Designing a minibinder against a polyketide cyclase

The target is a polyketide cyclase from Lachnospiraceae, or possibly one domain of it: MAISKTRAEFACDIETVWDTVTSLTDYTWRSDVKKIRELRTKGHFIEYRKNGIATKFSTTKFEPLSLYELDMENKNLTGHWQGVFSYQNGITVLELIERVKARNIFMRPFMKLYLKNKQKKYIAYLRKELEALEEEEKGTVQMTYFPEK

The starting binder is a 70-residue miniprotein: DEDAAFRQIERYLRTPVGRRATAERRFRFLQRVFRRLFRRRYGYQGDTALFRQQLQQFYQRFLQRLRRQQ

In silico complex, binder last:
């Protein structure tokens, strides 16, 4: 069992961070993901990575703006993914905790490094996307004065 | 409301970022704006198939709006 935890802070409102992380339809910001296919069972989906790995995810907790938990499995591993969201002083904090067990016994010693690198890439993609979203919304949400109805 | 969402998308398209964006990136902006409307009506637990159906309808209404402004 390998465990990796990471914490990231974003100067971004918590709703935007939550929507970006949890979207099953707007995921192209993750450069390593090819496609997400939702399954018949609600909250279950398959993530197809560009490297050919397909991972089945099953949502185990979905508490908007607070907690998102998934069980995951693919040909290399089984595991659990947890995302904890909070907002303090204009900053959204995301804590990611992943627990995995390698299916291949010879890969188990390398599993923590793999997980750490995967989390690092995910956070980098997320940070780049959130920064782009801020730039795209610049000047589009400013209120123009008009009479109340 | 939907009219406010359309106005936000139109403002985006007039910004330097929006004018330089690819068609895909512009659609993703539209999709993100629509997600906020969808969430208000159906919550965070909305059916993704329903999301895609409603998104396409929203997109077509936006295109019709743009044509009427010609």
């Amino acid at each position: 069992m390998a465990i990796s935890k990471t914490r990231a802070e974003f100067a971004c409102d918590i709703e935007t961070v939550w929507d970006t992380v949890t979207s099953l339809t707007d995921y192209t910001w993750r450069s390593d993901v090819k496609k997400i296919r939702e399954l018949r069972t609600k909250g279950h989906f398959i993530e197809y990575r560009k490297n050919g790995i397909a991972t089945k995810f099953s949502t185990t907790k979905f508490e908007p703006l607070s907690l998102y938990e998934l069980d995951m499995e693919n040909k290399n591993l089984t595991g659990h993914w947890q995302g904890v969201f909070s907002y303090q002083n204009g900053i959204t904090v995301l804590e990611l905790i992943e627990r995995v067990k390698a299916r291949n016994i010879f890969m188990r010693p390398f599993m923590k490094l793999y997980l750490k690198n995967k989390q690092k890439k995910y956070i980098a993609y997320l940070r780049k996307e959130l920064e782009a979203l801020e730039e795209e919304e610049k000047g589009t949400v400013q209120m123009t004065y008009f009479p109340e109805k | 409301d939907e009219d406010a969402a359309f106005r936000q998308i139109e403002r985006y398209l007039r910004t330097p970022v929006g004018r330089r964006a690819t068609a895909e990136r512009r659609f993703r902006f539209l999709q993100r704006v629509f997600r906020r409307l969808f969430r208000r009506r159906y919550g965070y637990q909305g059916d993704t198939a329903l999301f895609r159906q409603q998104l396409q309808q929203f997109y077509q209404r936006f295109l019709q709006r743009l044509r009427r402004q010609q």

All structures and changes in binding here are computed predictions, not laboratory measurements.

Trial 1. V17, in the binder's second helix, rests against target E136. What happens when V17K puts a positive charge beside that glutamate?

Result: The swap is predicted to weaken binding and is dropped. The variant cannot be placed on the target with confidence, so the cause is uncertain, but this position may suit nonpolar packing better than a charge pair.

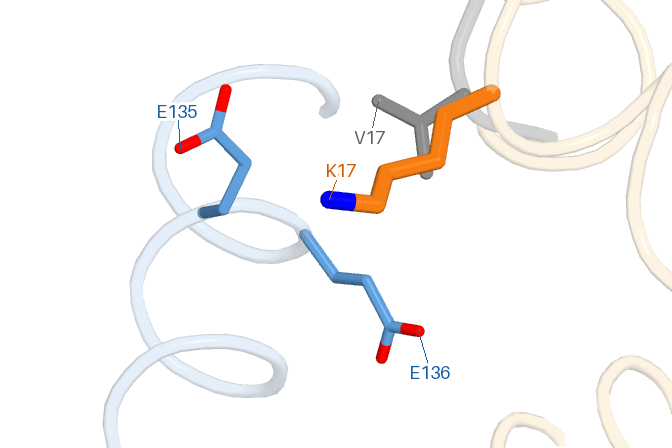
V17K near target E135 and E136, with the old side chain in gray, the new one in orange and target residues in blue. Only one of the repeated predictions is pictured each time, with dashes for its possible hydrogen bonds; some don't hold up in repeat predictions, and the text doesn't count them.

Trial 2. Binder T15 sits in a loop and only grazes target K138 and T140. How does the large aromatic ring of T15Y fare there?

Result: The variant ranks far worse, so threonine stays. No reliable bound structure emerges; perhaps the ring is too bulky for a loop so near the target.

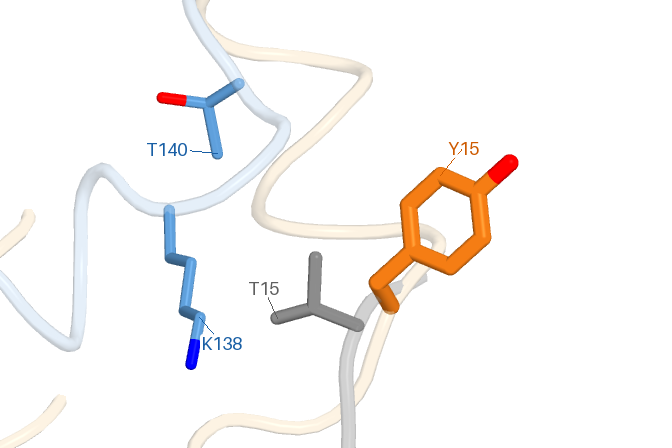
T15Y beside target K138 and T140.

Trial 3. In another binder loop, Y44 lies against target P64 and L65. What does trimming it to a methyl group with Y44A do?

Result: The modelled interaction gets weaker, and tyrosine is retained. The binder's placement becomes uncertain, plausibly because alanine cannot cover the nonpolar surface of the proline and leucine.

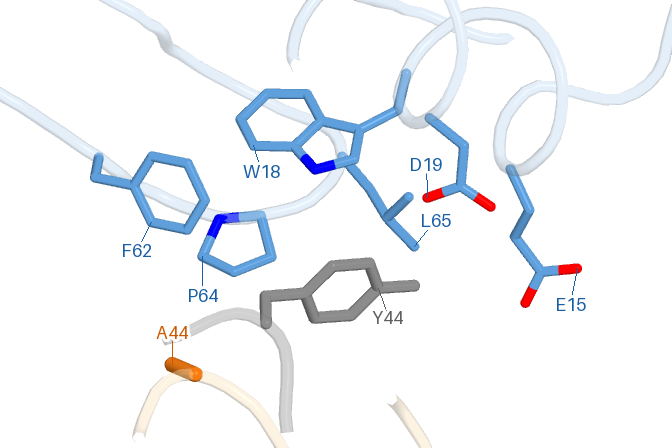
Y44A with nearby target residues, including W18, F62, P64 and L65.

Trial 4. R39, in the binder's third helix, forms a salt bridge with target D19. What follows from R39M, which leaves the side chain long but uncharged?

Result: This swap is predicted to be harmful and is set aside. The new contacts cannot be read reliably, but losing the charge pair with D19 is a likely cause.

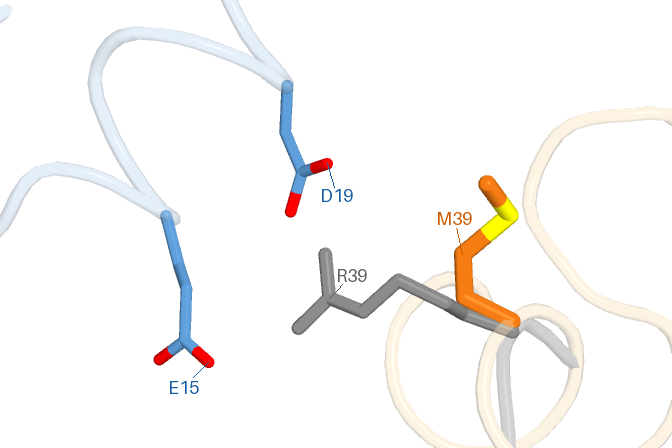
R39M near target E15 and D19.

Trial 5. Binder loop residue Q45 leans on target F62. How does the design respond to Q45N, the same amide on a shorter side chain?

Result: It ranks worse, leaving the starting design as the parent sequence for the next swap. With no dependable model of the complex, the contacts offer no explanation.

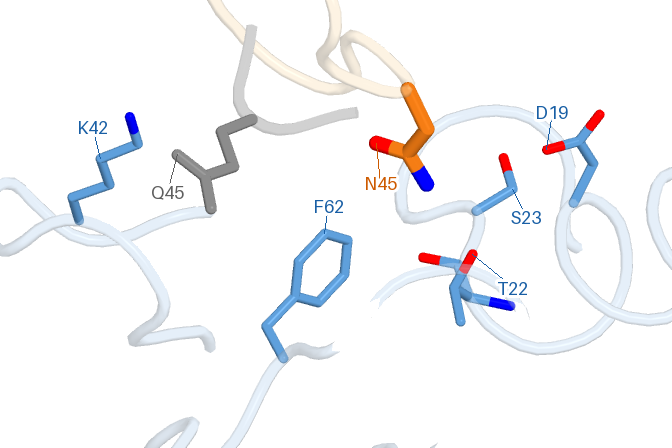
Q45N among target residues including D19, K42 and F62.

Trial 6. R35, in the binder's third helix, makes only glancing contact with target S23 and T25. What is the effect of R35Q, which brings in a shorter, neutral side chain?

Result: The swap is predicted to strengthen binding and joins the parent sequence. Q35 just brushes target D19, while binder R25 gains packing against target E136. Removing a bulky charge that had no salt bridge to the target may let the helix settle better.

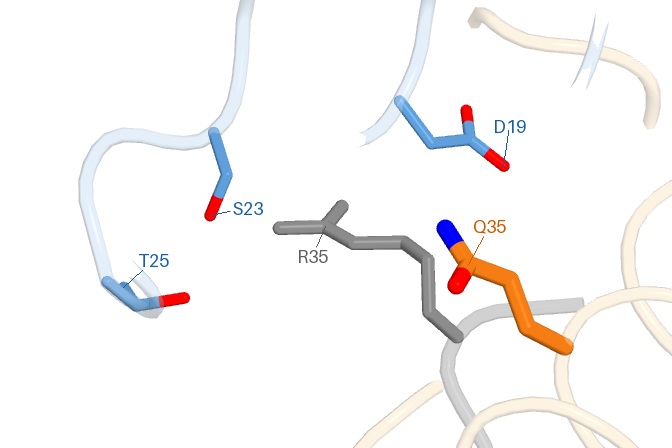
R35Q with target D19, S23 and T25.

Trial 7. In this new parent sequence, binder Q45 has no consistent contact with the target. What does Q45N do in this setting?

Result: The swap is predicted to be harmless but brings no gain, so glutamine stays. N45 lightly touches target K42, and binder R28 picks up packing against target D26. The contrast with trial 5 suggests that a swap's effect depends on the rest of the sequence.

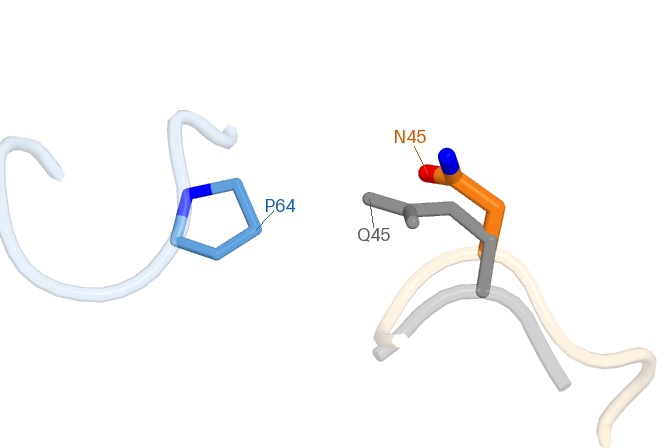
Q45N shown with target P64.

Trial 8. F29, in the binder's third helix, lays its ring against target E136, E137 and T140. What happens when F29M substitutes a flexible nonpolar chain?

Result: The modelled interaction gets weaker, and F29 is kept. M29 scarcely reaches target E136. Binder T15 gains packing on target G139 and binder R32 a hydrogen bond to target T20, but binder Q8 loses its hydrogen bond to target T140, and binder R11 and R25 lose packing on target T140 and E136, respectively. The rigid ring probably helps hold its neighbours against this target helix.

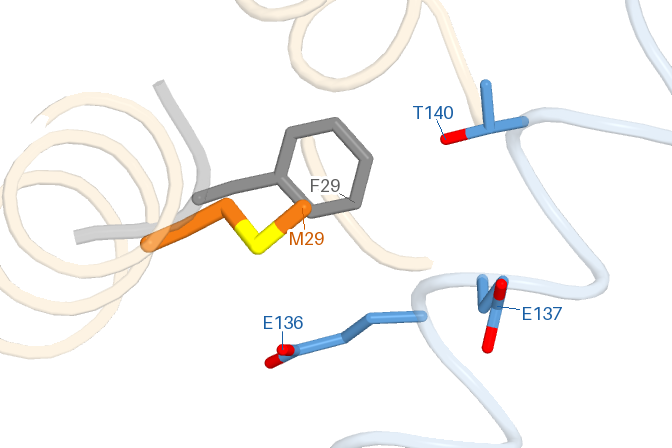
F29M beside target E136, E137 and T140.

Trial 9. R32, also in the binder's third helix, packs against target L133. How does R32F fare, offering that leucine an aromatic partner?

Result: It is predicted to weaken binding greatly and is discarded. The bound arrangement is uncertain. Acidic and polar target residues lie around L133, and they may suit arginine's charged tip better than a ring.

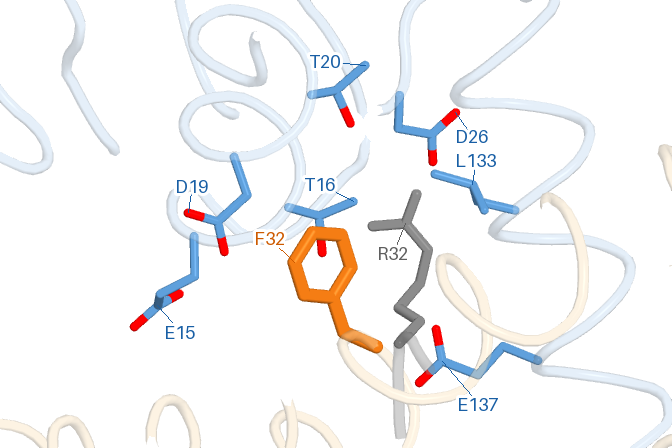
R32F amid target residues including T20, D26, L133 and E137.

Trial 10. What about R32V, which replaces the same binder arginine with a small, branched nonpolar residue next to target L133?

Result: This too ranks far worse, with no trustworthy placement, and R32 remains. Valine lacks arginine's reach and polar tip and is less at home in a helix; any of these could matter.

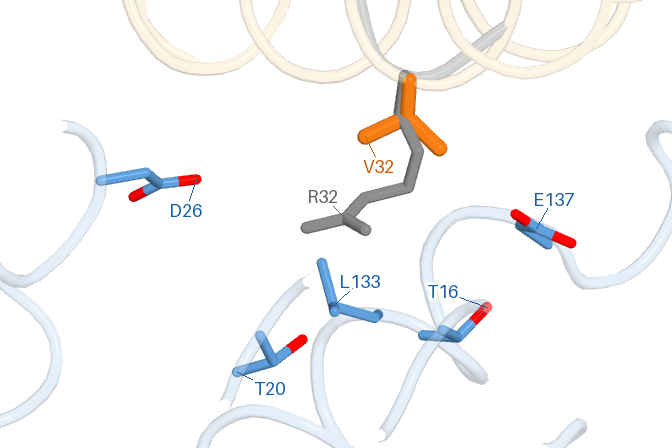
R32V with target T16, T20, D26, L133 and E137.

Trial 11. Binder V17, in the second helix, now contacts both target E135 and E136. What does one extra carbon, through V17L, do?

Result: The modelled interaction gets stronger, and L17 enters the parent sequence. Leucine touches the same glutamates, while binder F29 loses its packing on target T140, so the contacts alone do not explain the gain. Leucine may fit the glutamates' carbon stems better and stabilize the helix while, unlike lysine, remaining nonpolar.

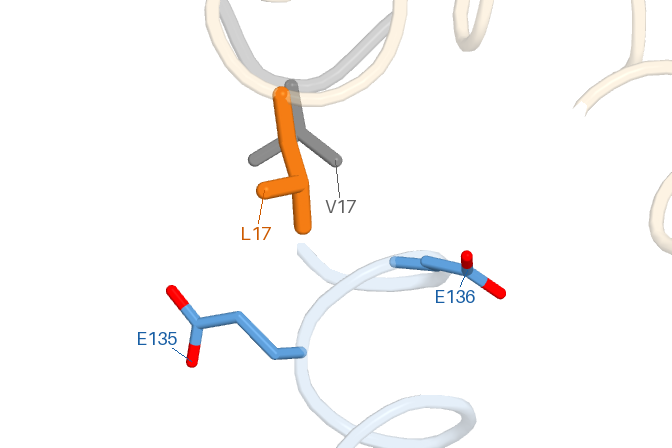
V17L next to target E135 and E136.

Trial 12. In the current parent sequence, binder loop residue Q45 again rests on target F62. What happens when Q45G removes its side chain?

Result: The swap is predicted to be helpful and is carried forward. The backbone of G45 forms a hydrogen bond to target K42. Glycine allows backbone angles that other residues disfavor, which may let the loop turn toward that lysine.

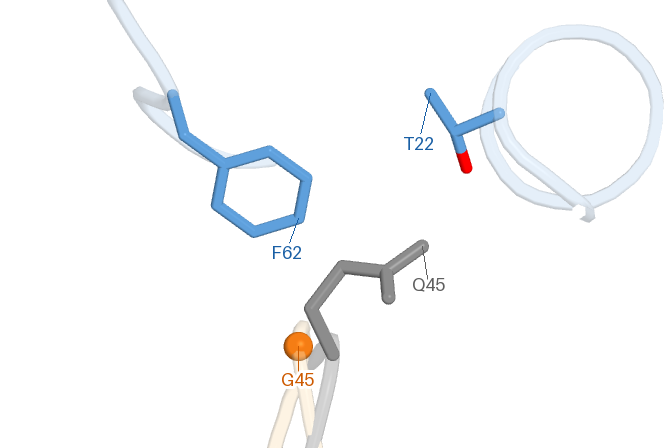
Q45G near target T22 and F62.

Trial 13. R52, in the binder's fourth helix, lies against target T25. How does the design take to an uncharged ring there, with R52Y?

Result: It ranks far worse, so arginine stays. Y52 still packs against T25, but contacts shift elsewhere. Binder R32 leaves target T20 and forms salt bridges with target E136 and E137, while binder Y12 loses its hydrogen bond to E136. The cost may lie in this rearrangement, despite the added salt bridges.

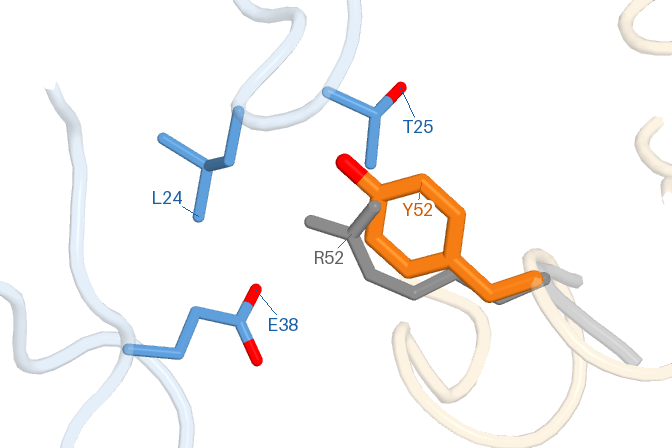
R52Y with target L24, T25 and E38.

Trial 14. Binder R32 now packs against target T20 and L133, hydrogen bonds to T20 and forms a salt bridge with target D26. What comes of R32L, which introduces a nonpolar residue well suited to helices?

Result: The modelled interaction gets much weaker, and the swap is dropped. No clear binding mode is found. Nonpolar bulk and helix preference apparently cannot replace arginine's polar contacts.

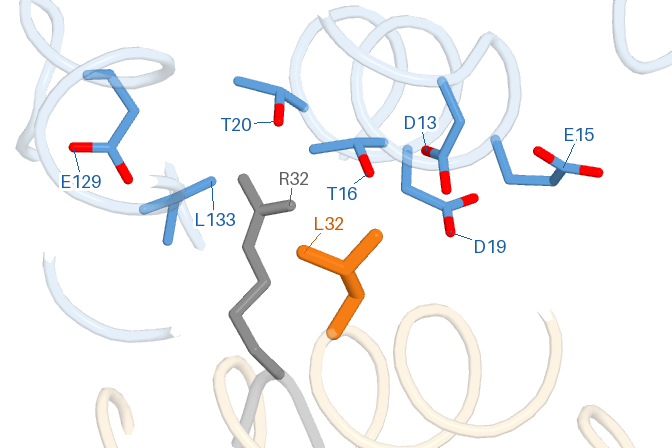
R32L among target residues including D19, T20 and L133.

Trial 15. R11, in the binder's first helix, rests on target T140 and hydrogen bonds to its backbone. What does R11Q do, given that glutamine can also donate hydrogen bonds?

Result: It is predicted to be very harmful, and R11 is retained. The variant's position on the target is unresolved. Glutamine may be too short to reach that backbone, or the lost charge may matter.

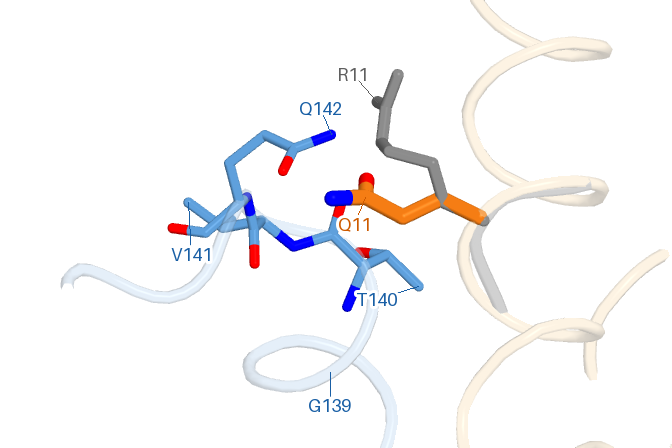
R11Q beside target G139, T140, V141 and Q142.

Trial 16. Binder R32 engages target T20, D26 and L133. How does R32K fare, keeping the positive charge on a different end group?

Result: Predicted binding weakens sharply, with no convincing bound structure, so the parent sequence stands. Charge alone seems insufficient. Arginine's flat guanidinium group can hydrogen bond to several partners at once, in a geometry that lysine probably cannot match.

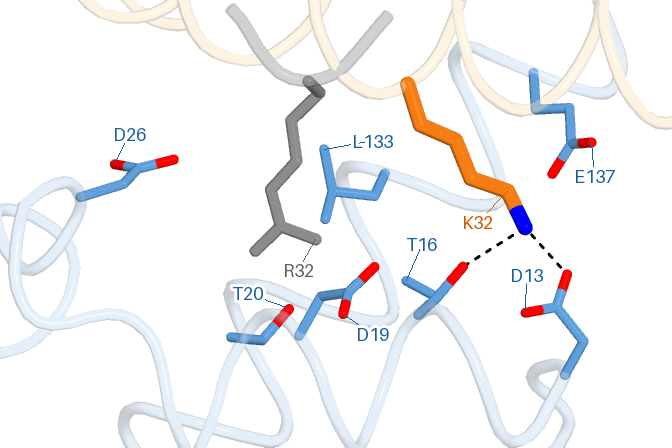
R32K with target residues including T20, D26 and L133.

Trial 17. Binder G45 reaches target K42 through a backbone hydrogen bond. What happens when G45D adds a negative charge to the loop near that lysine?

Result: The variant ranks far worse, and glycine is kept. Its contacts are too uncertain to interpret, but a side chain may restrict the loop's shape, and aspartate might also be repelled by target D19.

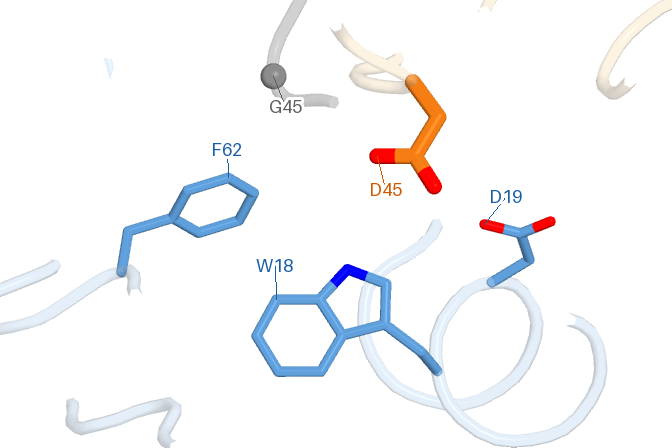
G45D near target W18, D19 and F62.

The best design carries R35Q, V17L and Q45G, ranks far better than the start and has a confidently predicted interface: DEDAAFRQIERYLRTPLGRRATAERRFRFLQRVFQRLFRRRYGYGGDTALFRQQLQQFYQRFLQRLRRQQ

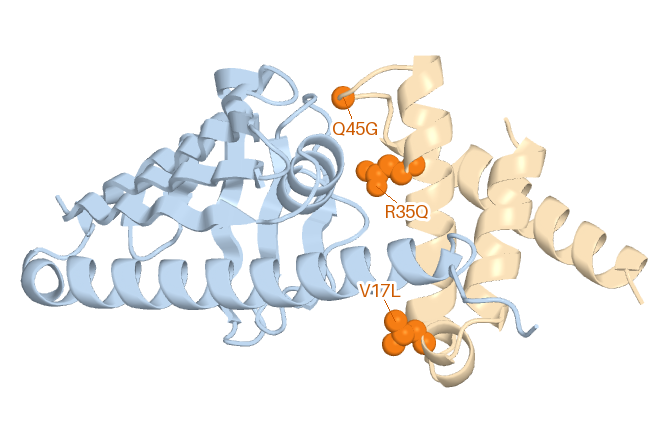
The whole final complex, with the target in pale blue, the binder in pale orange and the side chains that differ from the start as orange spheres.

Against this target, the predictions favor arginines facing its acidic residues. Binder R25 pairs with target E129 and E136, R28 with target D26 and E129, R36 with target E137, and R39 with target D19, though of these only R39 was varied. Arginine is strongly preferred at binder position 32, where it meets target T20, D26 and L133. It also ranks far above glutamine at position 11, by target T140, and tyrosine at position 52, by target T25.

The predictions also favor aromatic rings at binder position 29, against target E136 and T140, and position 44, over target W18, F62, P64 and L65. They prefer leucine at binder position 17, neutral glutamine at 35 and glycine at 45. They argue against giving up those rings, putting a bulky ring at 15, or replacing R32 with a nonpolar residue or even lysine. Nor do they reward a charge merely because an opposite one lies nearby, as with lysine at 17 or aspartate at 45.